# Nanobody mutations against Trichuris glutaredoxin-1

Target, glutaredoxin-1 from Trichuris: MSDAMSFVKKLISSKKVVVFTKRSCPYCANVVKVLSFYDLPEDNFEVIDLEDRPDYDAIMGSLKELTGARTVPRVFINEKSIGGSTDLDKIHKSGELGRMLEDLGLTS

Starting nanobody, numbered sequentially along the chain: QVQLVESGGGLVQAGGSLRLSCTASGRTSRILLMAWFRQAPGKEREFLATVIFLFDVTYYMDSVKGRFTISRDKGKNTVYLQMDSLKPEDTAVYYCTARLLLPDGRKYWGQGTQVTVSS

Predicted starting complex, target first:
């Protein structure tokens, strides 16, 4: 397992909701905006800022291997790949995201 | 490592305005966002608005959109909540929160400031 893959897997498992982003990406802003709606507990939400990291390409390569996509945002909930901004918006609007977070004990 | 201090609460008549402020101090170099919540007696804590520092955007719940404005003082880790056209149902303790990026990665809460809107 590469150093980048180990790092990515450690982050994905570190909290229930993990999002890989970069500051220059407006779709990333949308994902964080949507997730802010749910008031997630401190130990259950992490946003990773990949902007200007020297290992960016290796990290994105690992994310592509795990998910099939080499783009940000990359959203993981309970170590499961959710997809990007469009995928998150879809399950948010349908109520599935709310049910998923509630089932994990992350909403009140 | 981070302390949040809210101020600006008080008693105001319906239709009036208040401006809340919240300053983050301590190890604040990597703030992801700051947000306002409120909690009325016997109710669950309610998200109101956020400034997402990382992307420089704001977001509001529909219940306060158009009446409340969140803003920040760039350079001071301070956010404000301007509350206009206040109603008795806005009576609550208002809390500021901050989420930090790694390496901290934590969520911090202030102690809250009471807002009471009389009819």
């Amino acid at each position: 397992m590469s150093d980048a893959m180990s790092f990515v897997k450690k982050l994905i498992s570190s909290k229930k909701v993990v999002v890989f982003t970069k500051r220059s990406c407006p779709y990333c802003a949308n994902v964080v905006k949507v997730l802010s709606f749910y008031d997630l507990p401190e130990d259950n939400f992490e946003v990773i800022d990949l902007e200007d990291r020297p290992d960016y390409d290796a990290i994105m390569g690992s994310l592509k291997e795990l998910t099939g996509a080499r783009t940000v945002p990359r959203v993981f909930i309970n170590e499961k790949s959710i997809g990007g901004s469009t995928d998150l918006d879809k399950i948010h609007k349908s109520g599935e995201l709310g049910r998923m977070l509630e089932d994990l004990g992350l909403t009140s | 490592q981070v302390q949040l201090v809210e101020s600006g609460g008080g008693l105001v008549q319906a239709g009036g305005s208040l401006r809340l402020s919240c300053t983050a101090s301590g190890r604040t170099s990597r703030i992801l966002l700051m947000a306002w919540f409120r909690q009325a007696p016997g109710k669950e804590r309610e998200f109101l608005a956020t400034v997402i520092f990382l992307f420089d955007v704001t977001y509001y719940m529909d219940s306060v959109k158009g009446r409340f404005t969140i803003s920040r003082d760039k350079g001071k880790n301070t956010v404000y909540l301007q509350m206009d056209s206040l109603k008795p149902e806005d009576t609550a303790v208002y809390y500021c929160t901050a989420r930090l990026l790694l390496p901290d990665g934590r969520k911090y809460w202030g102690q809250g400031t009471q807002v009471t809107v009389s009819s």

All structures and binding outcomes here were computed, and none was measured.

## Round 1: L102→F

L102→F in CDR3 was expected to enhance affinity, and the variant became the current lead. Leucine had touched only target E46. Phenylalanine also reached target F7, L11 and I48, while its backbone hydrogen-bonded to E46 and V47. The larger ring probably filled a hydrophobic patch between helix and strand.

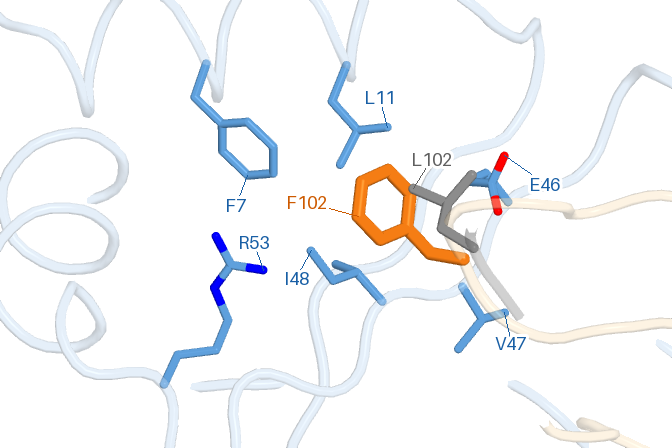
L102→F beside target F7, L11, E46 and I48, with the old side chain gray, the new one orange and target residues blue. Here and below, any dashes link polar atoms that lie close in one sampled model; the text goes by what most predictions agree on, which may be fewer bonds.

## Round 2: F55→Y and P103→F

With F55→Y in CDR2 and P103→F in CDR3, predicted binding was far weaker, and both were dropped. F55 had rested against target T21, R23, C28, A29 and V32, whereas P103 only grazed E46. The variant had no reliable pose. Burying a hydroxyl or losing proline's rigidity could each have been costly.

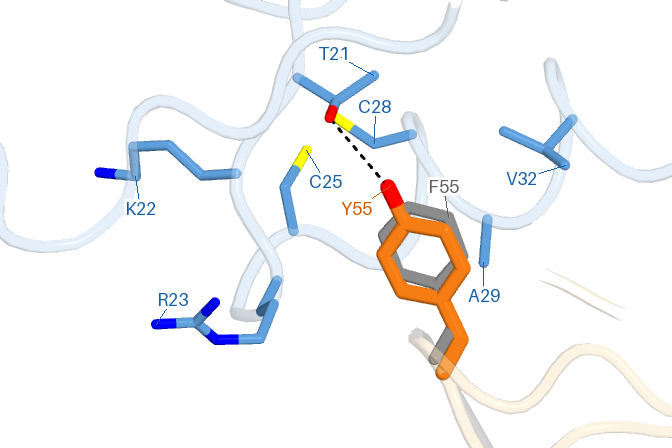
F55→Y among target T21, R23, C28, A29 and V32.

## Round 3: L54→F and D104→E

Pairing L54→F in CDR2 with D104→E in CDR3 was expected to reduce affinity sharply, so the current lead stood. F54 kept leucine's contacts with target R23 and D49 and added K22. E104 lost aspartate's faint touch on target K15 and E46. These modest shifts did not explain so large a drop.

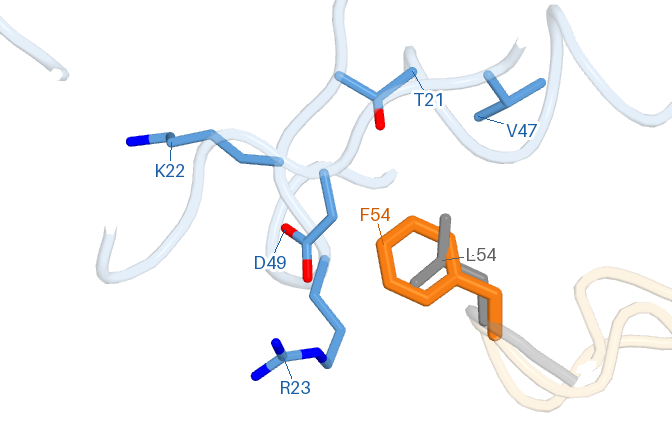
L54→F near target K22, R23 and D49.

## Round 4: Y59→D and R99→W

The variant carrying Y59→D in CDR2 and R99→W in CDR3 was predicted to bind more tightly, and both mutations were kept. Tryptophan traded arginine's hydrogen bonds to the backbone of target L40 and P41 for packing against L40 and E42, retaining F45. D59 stayed against target K33, a plausible charge match, and framework R45 gained a salt bridge to target D39. Either mutation could have driven the gain.

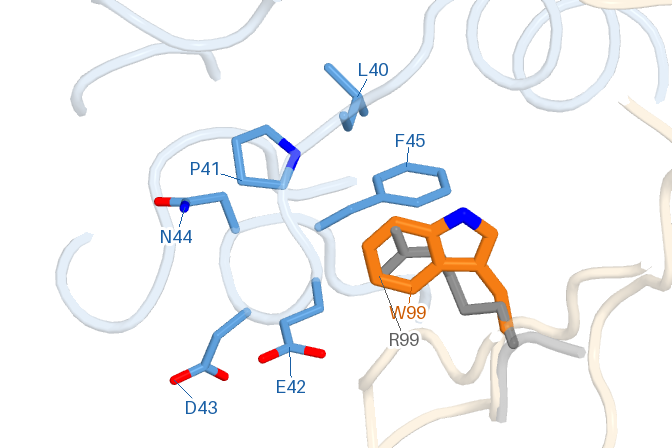
R99→W beside target L40, P41, E42 and F45.

## Round 5: V57→Y and L101→W

V57→Y in CDR2 with L101→W in CDR3 was predicted to bind much more weakly and was discarded. V57 had lain against target K33, and L101 against target V47. The variant could not be placed with confidence; perhaps one or both bulky rings crowded the interface.

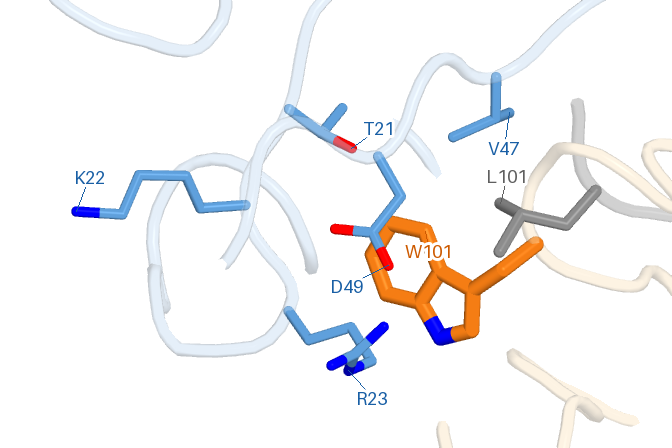
L101→W near target R23, V47 and D49.

## Round 6: W99→M and F102→L

A large loss of affinity was expected from W99→M and F102→L in CDR3, and neither was retained. Of tryptophan's target partners, methionine kept F45 but lost L40 and E42. L102 fell back to target E46 alone, undoing round 1. Both smaller side chains covered less hydrophobic surface, a likely cause.

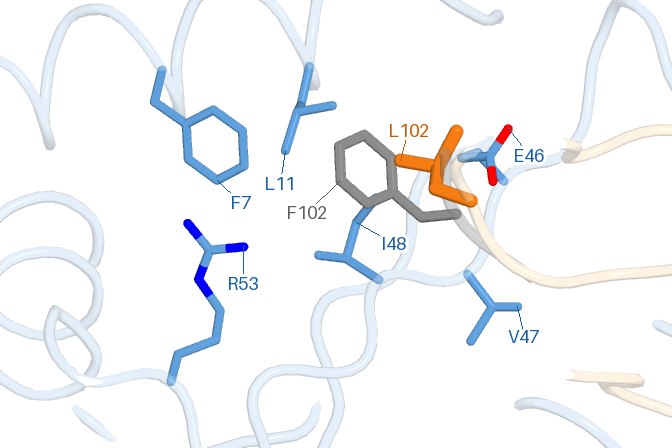
F102→L opposite target F7, L11, E46 and I48.

## Round 7: W99→E and R106→H

Predicted binding weakened greatly with W99→E and R106→H in CDR3, leaving the current lead unchanged. W99 had covered target L40, E42 and F45, and R106 had formed a salt bridge with E42. No dependable pose emerged. Adding an acid while removing a positive charge probably suited this acidic target loop poorly.

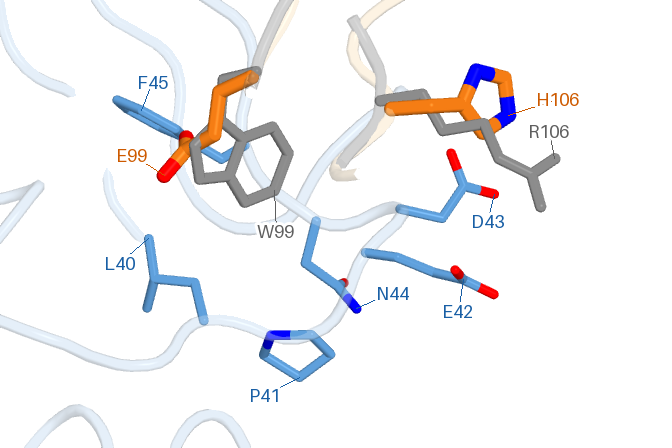
W99→E and R106→H laid onto the earlier design's pose, near target L40, E42, D43 and F45.

## Round 8: F55→E and F102→Q

Together, F55→E in CDR2 and F102→Q in CDR3 were expected to reduce affinity severely and were set aside. The variant's placement was uncertain. Polar side chains presumably could not replace the rings, which had covered separate target patches around A29 and V32 and around F7, L11 and I48.

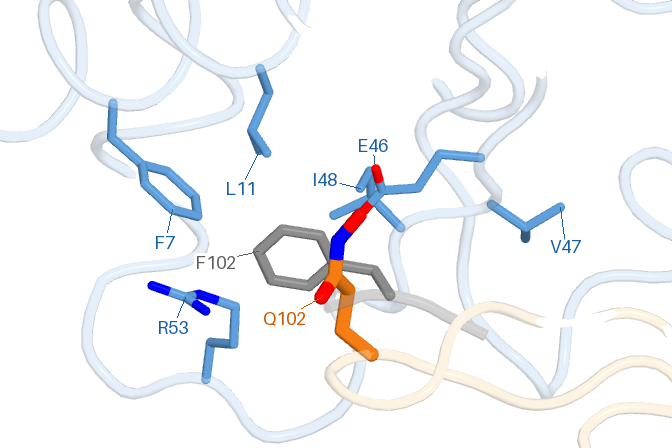
F102→Q near target F7, L11 and I48.

## Round 9: I52→V and L101→F

Tighter binding was predicted for I52→V in CDR2 with L101→F in CDR3, and this variant became the current lead. V52 added target A29 to isoleucine's contacts with V32 and K33, while F101 extended from target V47 to D49. Binder L33 and T50 engaged target S36, though binder F55 left T21 and R23. The nanobody may have settled better against the helix, but neither mutation was tested alone.

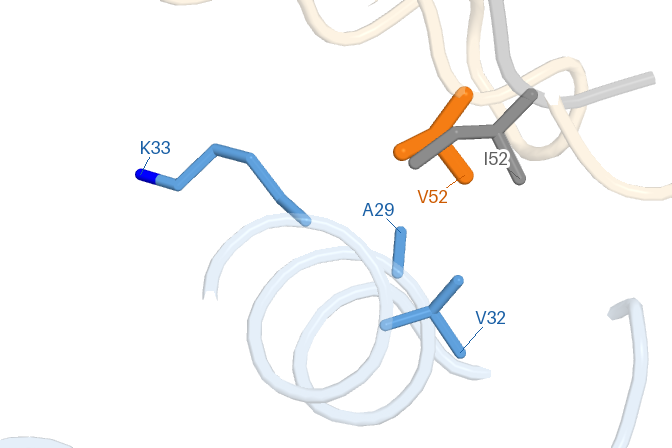
I52→V against target A29, V32 and K33.

## Round 10: T50→Q

T50→Q in CDR2 was predicted to bind far more weakly and was not kept. Glutamine preserved threonine's hydrogen bond to target S36, but binder L33 lost target V32 and S36, and framework F47 also lost S36. The longer side chain may have pushed its neighbors off the helix.

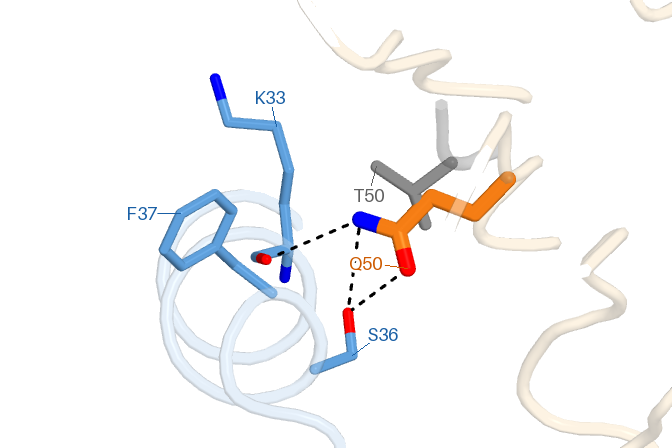
T50→Q beside target K33, S36 and F37.

## Round 11: L54→S and D59→V

L54→S and D59→V in CDR2 left expected affinity about the same, and the current lead stayed. Serine only brushed target R23 and A29, where leucine had packed. Valine still touched target K33 but lost F37 and the salt bridge D59 had by then formed with K33. Neither original side chain seemed essential, although opposing effects could have cancelled.

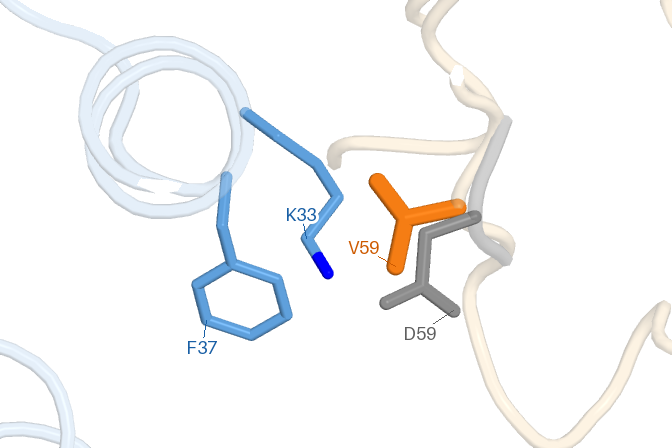
D59→V near target K33 and F37.

## Round 12: W99→Y

On its own, W99→Y in CDR3 was expected to reduce affinity, so tryptophan remained. In the current lead, W99 spanned target L35, S36, L40 and F45. Tyrosine kept F45 and hydrogen-bonded to the L40 backbone but no longer reached the helix. As arginine and methionine had hinted, broad packing seemed to matter most here.

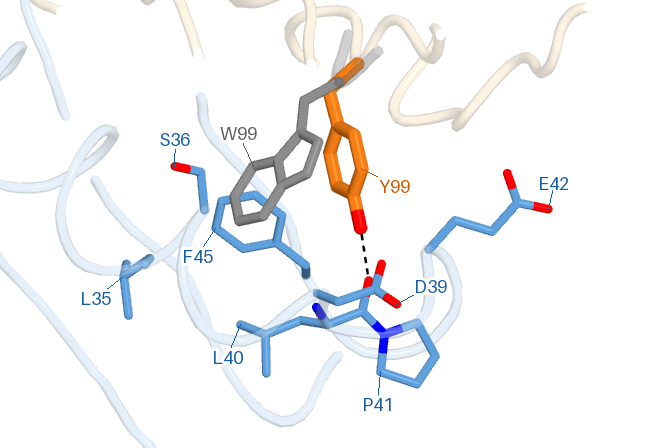
W99→Y among target L35, S36, L40 and F45.

## Round 13: R106→K and K107→Y

The CDR3 pair R106→K and K107→Y was predicted to bind more weakly and was dropped. K106 lost arginine's salt bridge to target E42. Y107 still lay against target L40 and E42 but gave up lysine's salt bridge to D39 and hydrogen bonds to the loop's backbone. Poorer polar pairing probably contributed.

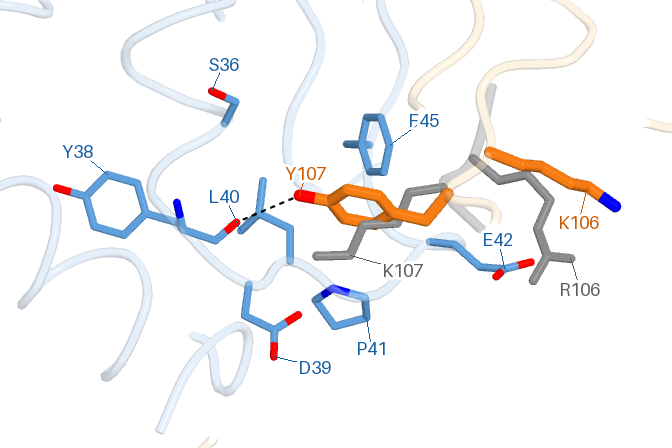
R106→K and K107→Y along target D39, L40 and E42.

## Round 14: L32→T and F101→I

Affinity was expected to fall steeply with L32→T in CDR1 and F101→I in CDR3, and neither was carried forward. Threonine lost target V47 and scarcely reached V32, while isoleucine kept V47 but lost D49. Shrinking both side chains likely loosened the packing across helix and strand.

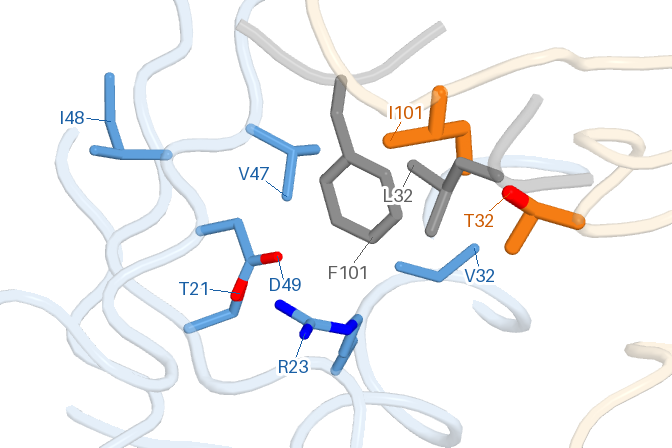
L32→T and F101→I near target V32, V47 and D49.

## Round 15: D59→T and R106→Y

D59→T in CDR2 with R106→Y in CDR3 was predicted to bind much more weakly, and the current lead held. The new residues still touched target K33 and E42, respectively, but both salt bridges vanished. Binder R30 also came close to the like-charged target R23. Round 11 had tolerated a neutral residue at 59, which pointed toward R106 without isolating it.

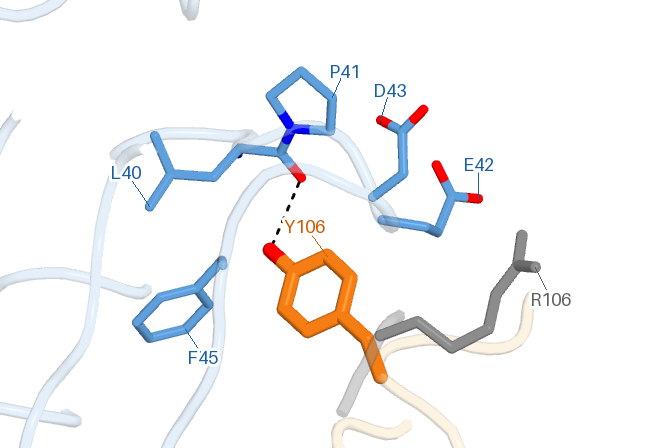
R106→Y beside target E42 and D43.

## Round 16: D59→K

D59→K in CDR2 was expected to reduce affinity greatly and was discarded. Aspartate had paired with target K33 and packed against F37, whereas the lysine variant had no trustworthy pose. Since tyrosine and valine had been accommodated here, repulsion from K33 seemed a likelier cause than the missing salt bridge alone.

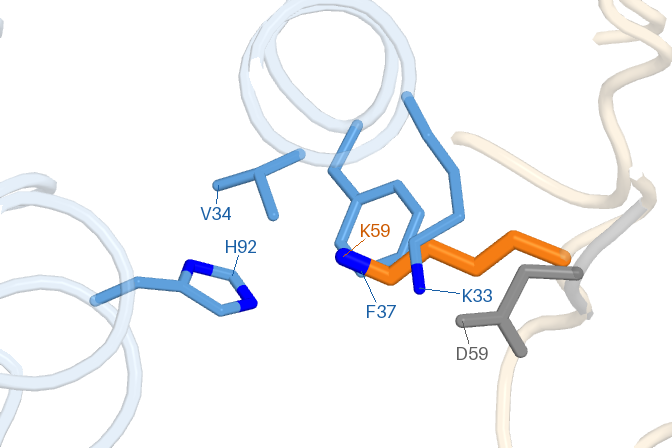
D59→K laid onto the earlier design's pose, near target K33 and F37.

## The final design and the target's preferences

The best design came from round 9 and carried I52→V, Y59→D, R99→W, L101→F and L102→F. It had a confidently modelled interface and was predicted to bind far more tightly than the starting nanobody.

Final sequence: QVQLVESGGGLVQAGGSLRLSCTASGRTSRILLMAWFRQAPGKEREFLATVVFLFDVTDYMDSVKGRFTISRDKGKNTVYLQMDSLKPEDTAVYYCTAWLFFPDGRKYWGQGTQVTVSS

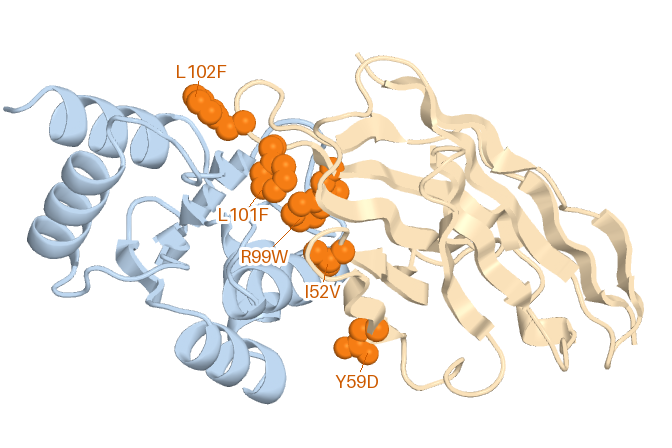
The final complex, with the target pale blue, the nanobody pale orange and side chains that differ from the start as orange spheres.

The predictions favored large aromatics in CDR3. Single mutations supported F102 against target F7, L11 and I48, and W99 across target L35, L40 and F45. Evidence for F101 over target V47 and D49, and for hydrophobic L32, V52 and F55, came only from paired mutations.

Along the target helix, the predictions preferred compact T50 at S36 and an acidic or neutral residue at binder position 59 facing K33. At the acidic loop, they favored keeping binder R106 and K107 opposite target E42 and D39.

The clearest changes to avoid were a longer side chain at binder position 50, a positive charge at 59, and smaller or polar replacements for the rings at 99 and 102.